The target was putative enoyl-CoA hydratase 1 from Actinomycetota: MTTTTTMAELDGLIGTELGTSDWYEVTQDHVNLFADATGDHQWIHVDVERATKESPFGGPIAHGYLTLSLLVPLLGQVIAVSDTVMGVNYGLNKVRFPSPVPVGSRVRLTATLAKVEEVAGGKQLTFSCVVERDGGDKPVCIAEPVYRYYGG

The starting design was a 74-residue minibinder: GKPPTLREAILLTKEYKKIIRSPDISDEDRQLVRKVFLDKMFAGSDPDSDDPNVLDFEDVVFLLTNADKLSAAV

Co-folded model of the target and the binder:
Amino acid sequence: MTTTTTMAELDGLIGTELGTSDWYEVTQDHVNLFADATGDHQWIHVDVERATKESPFGGPIAHGYLTLSLLVPLLGQVIAVSDTVMGVNYGLNKVRFPSPVPVGSRVRLTATLAKVEEVAGGKQLTFSCVVERDGGDKPVCIAEPVYRYYGG
Amino acid sequence: GKPPTLREAILLTKEYKKIIRSPDISDEDRQLVRKVFLDKMFAGSDPDSDDPNVLDFEDVVFLLTNADKLSAAV
């Protein structure tokens, strides 16, 4: 479910849960592409046979930063600010990875609007995001992404 | 439980890798060794904690992938 809002309405949403994304399946192909893009080919991510035998997690797992990178598309499913001319992925305040994402898992993001600040020409939004795994009892990622939106 | 020190985490990881690579390890023993290792590495773990001494999942991944290159002597 997407929350559609405007710049003027954002202050009224502070502290509210904005919604939850669809499930996203993390595949071995996704992990291998991320490894190729970043140069992180550690065996626990890409060596299926070795990870199955030696990993304490029982098989290959996604890179933590792959899971973090999913915030962009998944948060985009949760909130839209309809009257902006530009949005900027400004940064993050904090990130934690409490549990693994085994390859083949489905993940989804739930976001809360934690803070809205005035900036020149726009607003800075801080989200509180929890990424969960289907069948898991701990988050796979907890993050506070920061976006800036500028109106015309 | 108290979080392991960095030295303890390195030693635990090296011991884990030695045991799990044993050609004669049974499936039951494999599961036990995995459980014991994770319980020790995540001792004191809380997703909401700001305690810098608590290991995160990426810390454990780093140790598993690099422990052979690390010294526990320092």

On the target, the site comprised a helical patch at Trp43 and Ile44, a charged helical stretch from Arg50 to Glu54, the following loop bearing Pro56 and Phe57, and another loop from Phe97 to Pro100. The binder approached it with three helices. All structures and outcomes described here were computed, and they remain plausible predictions without experimental confirmation.

## Trial 1: I20K + F37A

In the binder's first two helices, Ile20 rested against target Glu54 and Phe37 against target Pro56. Relative to the starting design, I20K + F37A greatly weakened the predicted association. The variant could not be placed reliably on the target, so its contacts were unknown. Removing two large hydrophobic side chains probably deprived the helices of support.

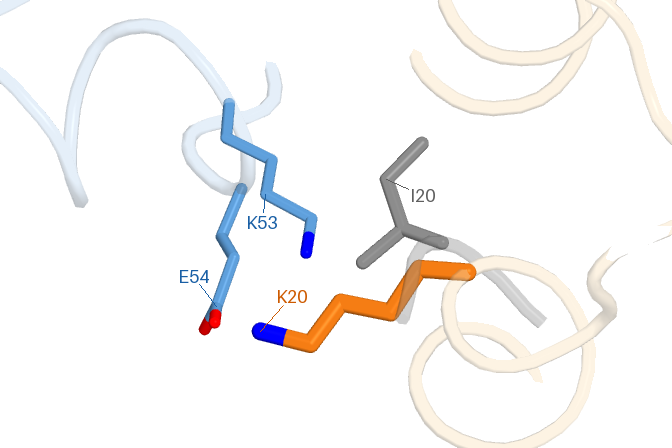
I20K near target Lys53 and Glu54, with the variant overlaid on the earlier pose, the old side chain gray, the new one orange and target residues blue. Each close-up shows one of several predicted models, with close polar atoms joined by dashes; the text follows the consensus of the predictions, so the two can differ.

## Trial 2: F37S + F57Y

Binder Phe37 touched target Pro56, while binder Phe57, in the third helix, lay among target Phe57, Ile61, Phe97, Ser99 and Pro100. Introduced together, F37S + F57Y was a major setback for predicted binding. Again no dependable pose emerged. Serine may have left the proline uncovered, or the tyrosine hydroxyl may have fitted poorly in a largely nonpolar pocket.

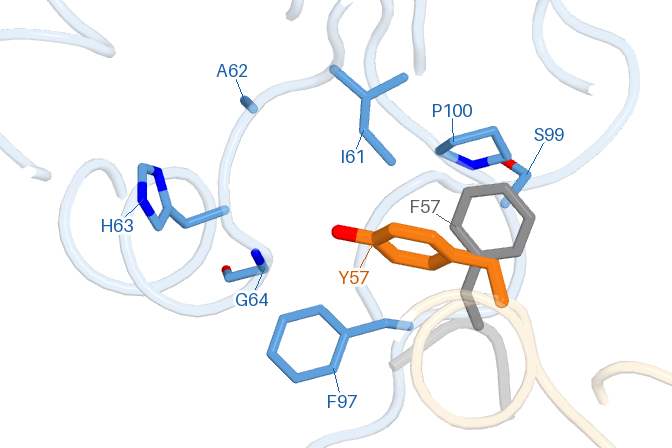
F57Y among target Ile61, Phe97, Ser99 and Pro100.

## Trial 3: K17M + D48Y

Lys17, in the binder's first helix, sat near the similarly charged target Arg50, and binder loop residue Asp48 had no stable partner. With K17M + D48Y, modelled engagement intensified sharply, making this the best design so far. Met17 met target Trp43 and Glu54, Tyr48 reached target Ile142, and binder Pro47 gained target Pro139. Relief of charge repulsion and new hydrophobic contact could both have contributed.

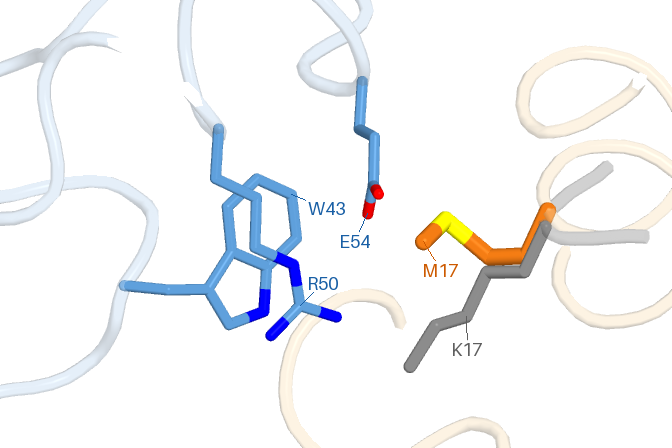
K17M beside target Trp43, Arg50 and Glu54.

## Trial 4: I20V + L38F

Binder Ile20 contacted target Glu54, and Leu38, in the second helix, covered target Pro56 and Phe57. The I20V + L38F variant was predicted to perform worse than the best design so far. Both replacements kept their partners, but binder Phe57 lost touch with target Gly64. The altered side-chain sizes may have shifted the binder's seating.

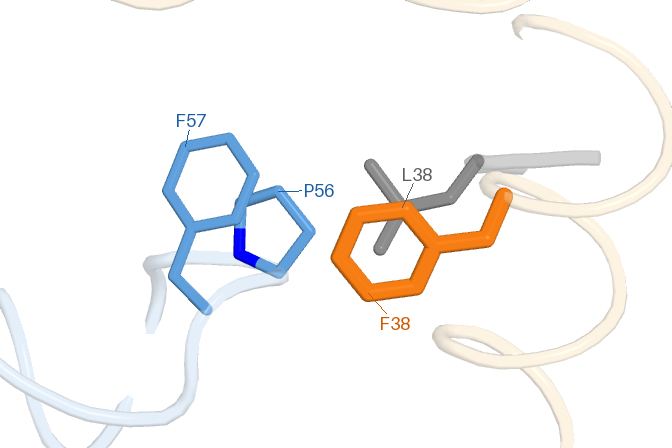
L38F against target Pro56 and Phe57.

## Trial 5: L38V + Y48L

Binder Leu38 lay on target Pro56 and Phe57, and binder Tyr48 on target Ile142. Relative to the best design so far, L38V + Y48L weakened the computed association. Val38 only grazed its partners, and although Leu48 still reached Ile142, binder Pro47 parted from target Pro139. The smaller side chains probably filled the interface less completely.

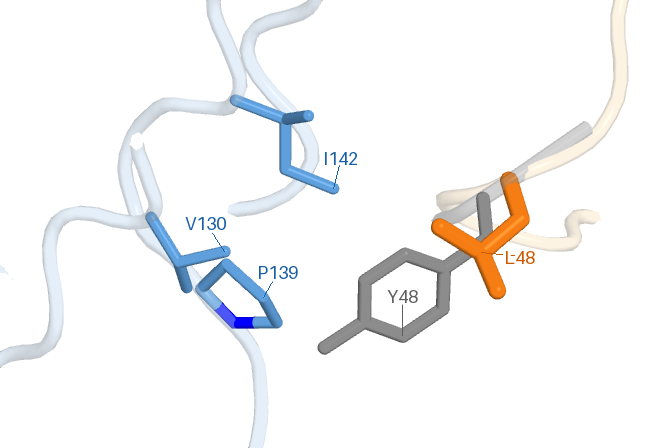
Y48L near target Val130, Pro139 and Ile142.

## Trial 6: D50P + L64I

Binder loop residue Asp50 brushed target Lys94 and Arg96, while Leu64, in the third helix, touched target Pro56. D50P + L64I improved predicted binding and was carried forward. Pro50 leaned on target Arg96, and Ile64 spanned target Trp43 and Pro56. The added packing apparently outweighed the loss of hydrogen bonds to the backbone of target Phe97 and Gly64.

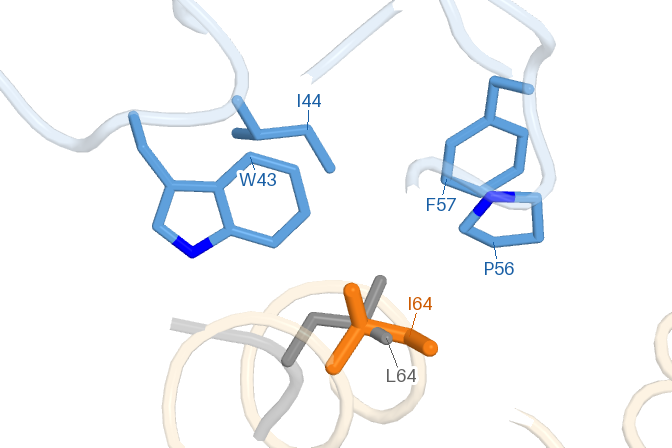
L64I among target Trp43, Ile44, Pro56 and Phe57.

## Trial 7: R21H + I64Y

Arg21, in the binder's first helix, formed a salt bridge with target Glu54 near target Arg50, and binder Ile64 touched target Trp43 and Pro56. With R21H + I64Y, expected engagement faded sharply. His21 lost the salt bridge. Tyr64 hydrogen-bonded to the Glu54 backbone, but binder Met17 and Ile20 both left that residue. The bulky ring may have displaced the first helix, compounding the lost charge pair.

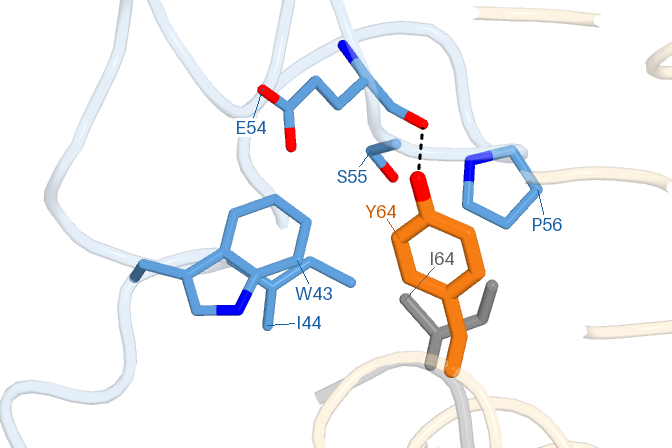
I64Y beside target Trp43, Glu54, Ser55 and Pro56.

## Trial 8: P50D + F57V

Binder Pro50 rested on target Arg96, and binder Phe57 contacted target Phe57, Ile61 and the Phe97 to Pro100 loop. The P50D + F57V variant was predicted to outperform the best design so far and replaced it. The restored Asp50 formed a salt bridge with target Lys94. Val57 recovered the backbone hydrogen bond with target Phe97, while binder Asp56 and Glu58 bonded to the backbone of target Phe97 and Gly64, respectively. Valine plausibly let the chains approach more closely, although its effect was not separated from that of the salt bridge.

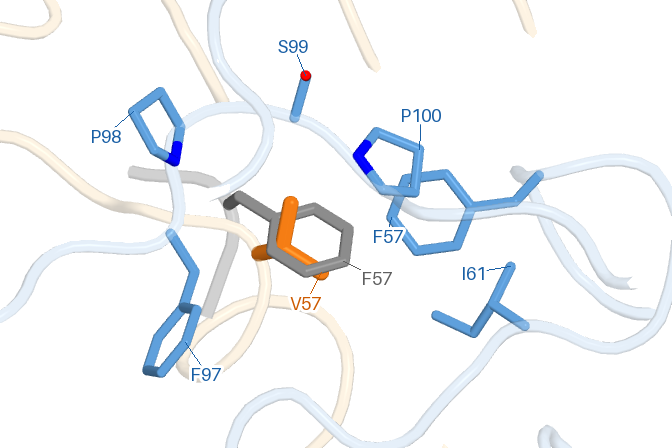
F57V among target Phe57, Phe97, Ser99 and Pro100.

## Trial 9: Y16Q + D50N

Tyr16, in the binder's first helix, hydrogen-bonded to the backbone of target Glu54 and Ser55 and touched Pro56, while binder Asp50 paired with target Lys94. Y16Q + D50N left the predicted association far weaker than in the best design so far. Gln16 retained only the proline contact, and neutral Asn50 scarcely reached Lys94. Either loss of polar anchoring could have been responsible.

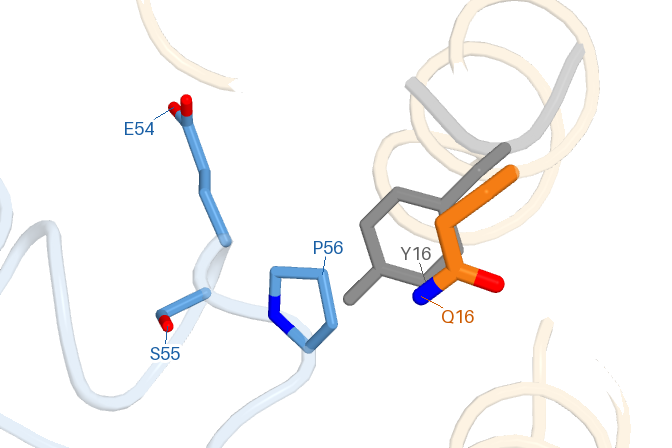
Y16Q beside target Glu54, Ser55 and Pro56.

## Trial 10: R34L + F42V

In the binder's second helix, Arg34 hydrogen-bonded to the backbone of target Thr52, Lys53 and Ser55 and touched Pro56, while Phe42 skimmed target Phe57. R34L + F42V was a severe setback for modelled binding. Leu34 kept only the proline contact, and Val42 lay marginally near target Lys138. The likeliest cause was that a leucine side chain cannot donate hydrogen bonds to backbone carbonyls.

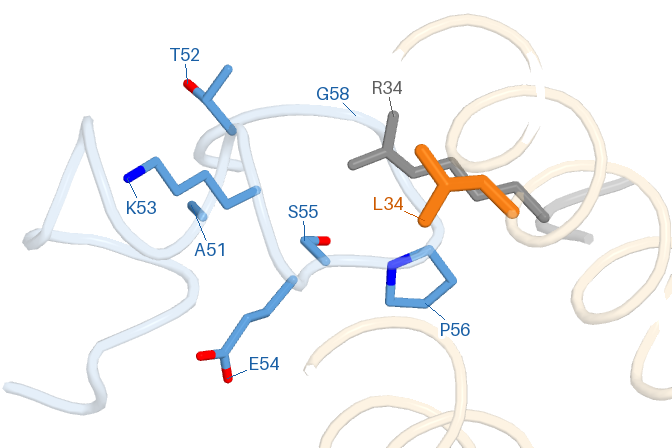
R34L near target Thr52, Lys53, Ser55 and Pro56.

## Trial 11: R34Y + P47R

Binder Arg34 held the target backbone at Thr52, Lys53 and Ser55, and binder Pro47 sat against target Pro98 and Pro139. With R34Y + P47R, predicted engagement faded. Tyr34 bonded to Thr52 and Lys53 but not Ser55, while Arg47 bonded to the Pro98 backbone and left Pro139. Tyrosine appeared to replace arginine only in part, and the loop may have missed the rigidity of proline.

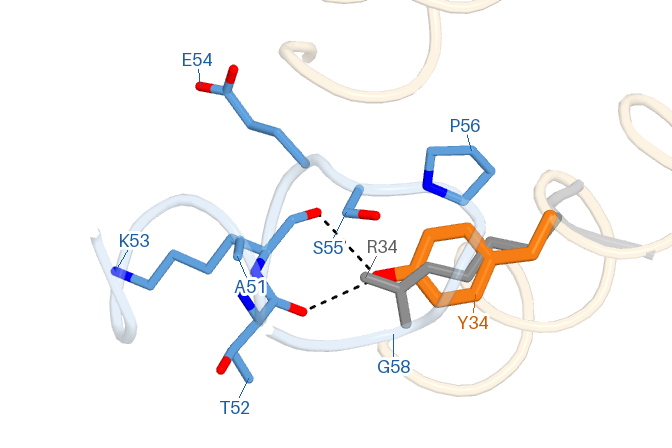
R34Y near target Thr52, Lys53, Ser55, Pro56 and Gly58.

## Trial 12: I20Y + Y48V

Binder Ile20 and Tyr48 contacted target Glu54 and Ile142, respectively. The I20Y + Y48V variant was computed to perform far worse than the best design so far. Tyr20 bonded to the backbone of target Lys53 and Glu54, but binder Arg21 lost its salt bridge and Val48 found no lasting contact. Crowding around Glu54 and insufficient reach from the loop were both plausible causes.

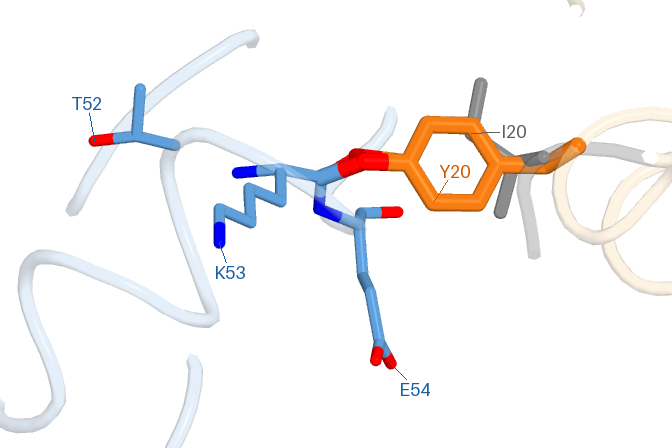
I20Y beside target Thr52, Lys53 and Glu54.

## Trial 13: Y48D + T65N

Binder Tyr48 lay on target Ile142, and Thr65, in the third helix, fitted against target Gln42, Trp43 and Ile44. Relative to the best design so far, Y48D + T65N weakened the modelled association. Asp48 made no persistent contact, and Asn65 hydrogen-bonded to Gln42 and Trp43 but left Ile44. The new bonds apparently did not repay the lost nonpolar contact.

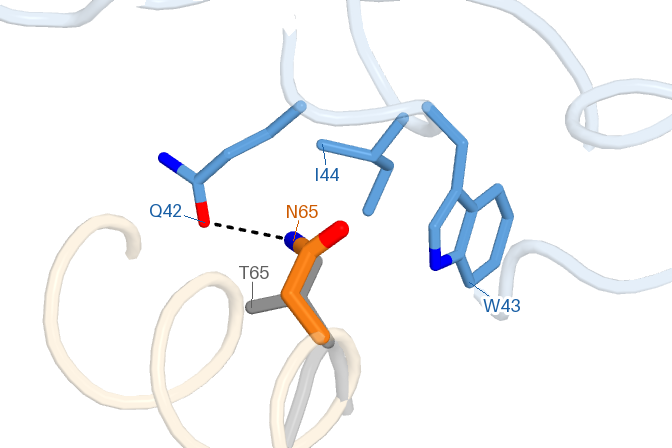
T65N against target Gln42, Trp43 and Ile44.

## Trial 14: V57I + T65S

Binder Val57 touched target Phe57, Phe97, Ser99 and Pro100, while binder Thr65 covered target Gln42 to Ile44. V57I + T65S was a setback for predicted binding. Ile57 kept valine's contacts and added target Pro98, whereas Ser65 engaged only Gln42, to which it hydrogen-bonded. Loss of the threonine methyl group offered the simplest explanation, although a cost from isoleucine was not excluded.

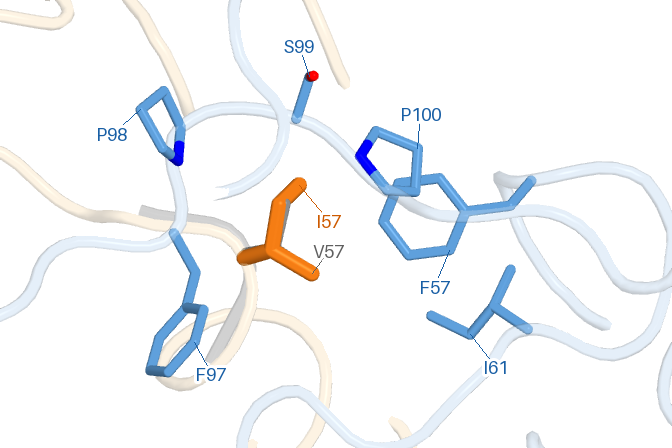
V57I among target Phe57 and Phe97 to Pro100.

## Trial 15: S49D + T65N

Binder loop residue Ser49 lightly touched target Arg96, and binder Thr65 rested on target Gln42 to Ile44. With S49D + T65N, expected engagement diminished. Asp49 made a backbone hydrogen bond to Arg96 without a salt bridge. Asn65 again bonded to Gln42 and Trp43 but lay snugly against only Gln42, suggesting that an amide suited this partly hydrophobic patch poorly.

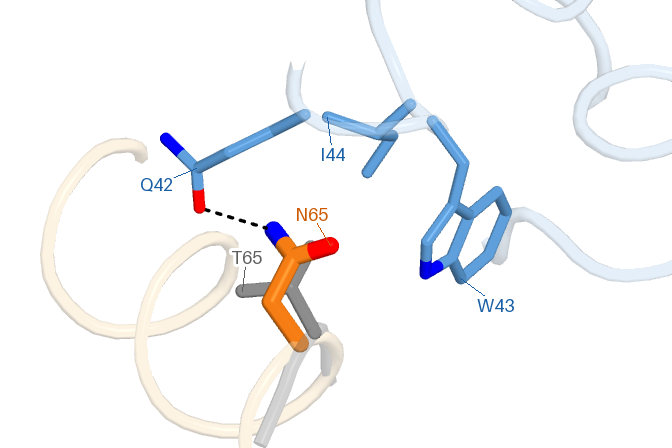
T65N beside target Gln42, Trp43 and Ile44.

## Trial 16: F37D + E58V

Binder Phe37 covered target Pro56, while Glu58, in the third helix, touched target Phe97 and bonded to the backbone of target Gly64. The F37D + E58V variant was predicted to fare worse than the best design so far. Asp37 hardly reached the proline, and Val58 kept Phe97 without the hydrogen bond. Both losses probably mattered.

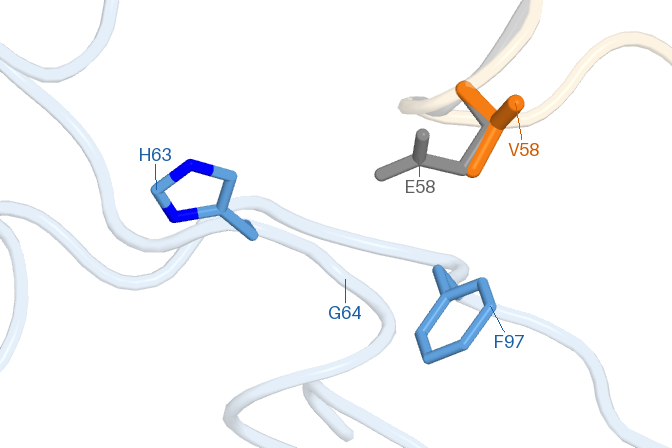
E58V near target His63, Gly64 and Phe97.

## Trial 17: I20Y + V61M

Binder Ile20 lay against target Glu54, and Val61, in the third helix, against target Ile44. Relative to the best design so far, I20Y + V61M greatly weakened the predicted association. Tyr20 additionally reached target Lys53 and Met61 reached target His45, but binder Met17 left Glu54 and binder Tyr16 lost its bond to target Ser55. As in trial 12, tyrosine may have disturbed its neighbors in the first helix.

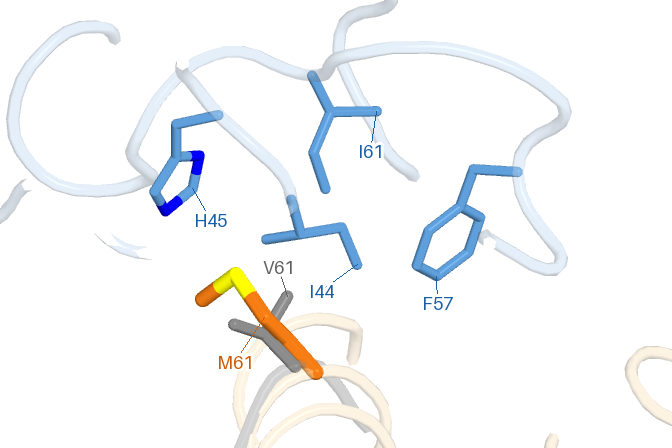
V61M among target Ile44, His45, Phe57 and Ile61.

## Trial 18: R34H + T65L

Binder Arg34 bonded to the backbone of target Thr52, Lys53 and Ser55, and binder Thr65 contacted target Gln42 to Ile44. R34H + T65L was a setback for computed binding. Of those hydrogen bonds, His34 kept only the one to Ser55, while Leu65 retained threonine's partners. The shorter reach of histidine was the more evident explanation.

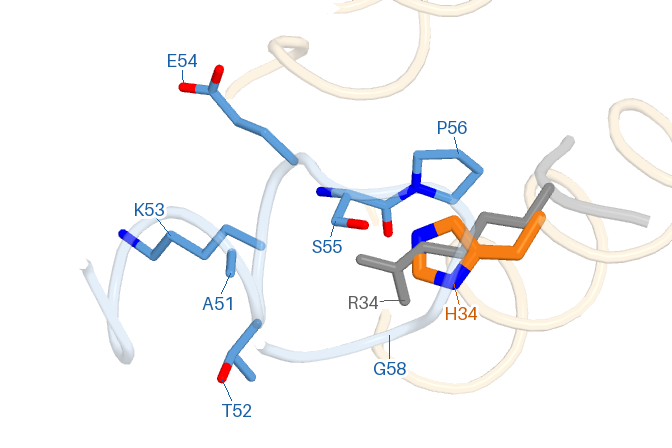
R34H near target Thr52, Lys53, Ser55 and Pro56.

## Trial 19: F42L + T65A

Binder Phe42 grazed target Phe57, and binder Thr65 sat on target Gln42 to Ile44. With F42L + T65A, modelled engagement faded. Leu42 had no consistent partner, and Ala65 made only a backbone hydrogen bond to target Trp43. Binder Asp50 and Asp56 also lost their links to target Lys94 and Phe97, suggesting that the smaller side chains let the binder shift.

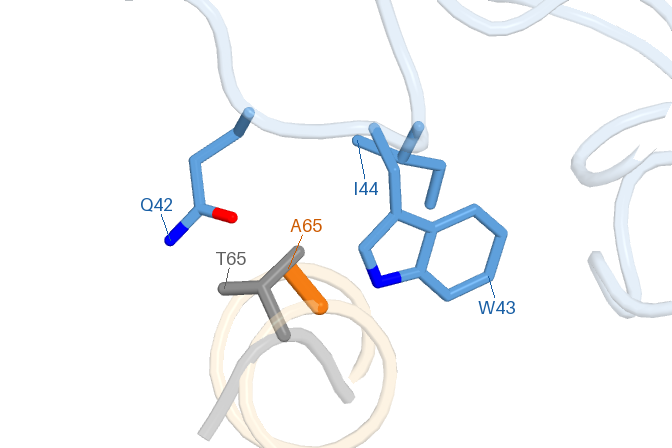
T65A against target Gln42, Trp43 and Ile44.

## The final design and the target's preferences

The best design overall came from trial 8. It carried K17M + D48Y + F57V + L64I and was predicted to bind far better than the start, with a confidently modelled interface.

Its sequence was: GKPPTLREAILLTKEYMKIIRSPDISDEDRQLVRKVFLDKMFAGSDPYSDDPNVLDVEDVVFLITNADKLSAAV

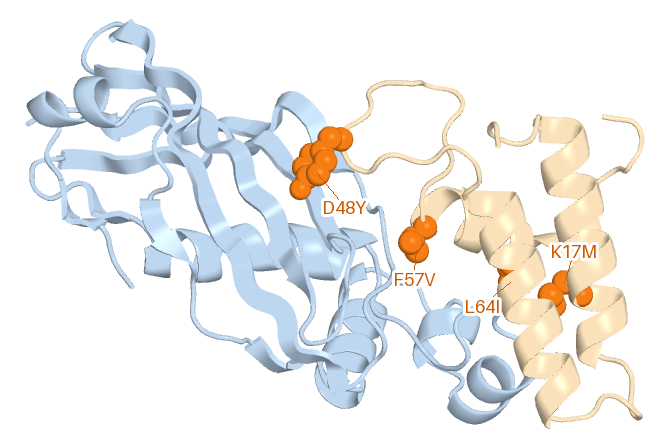
The final complex, with the target pale blue, the binder pale orange and side chains that differ from the start as orange spheres.

Because swaps always came in pairs, preferences at single positions were inferred. Along target Thr52 to Phe57, the predictions favored a binder with long hydrogen-bond donors for the exposed backbone, Tyr16 and Arg34, and hydrophobic cover for target Pro56 from Phe37, Leu38 and Ile64. Around target Glu54, they favored uncharged Met17, medium-sized Ile20 and a salt bridge from Arg21.

Near target Phe97, the preferred binder had a compact Val57, with Asp56 and Glu58 bonding to the target backbone. Its loop offered Pro47 to target Pro98 and Pro139, aromatic Tyr48 to target Ile142 and Asp50 to target Lys94, although proline was also tolerated at position 50. Small, branched Thr65 suited target Gln42 to Ile44.

The predictions disfavored variants with tyrosine at binder positions 20 or 64, smaller side chains at 37, 38 or 48, or any tested replacement of Tyr16, Arg34 or Thr65. Extra hydrogen bonds were generally not favored when they came at the expense of existing packing.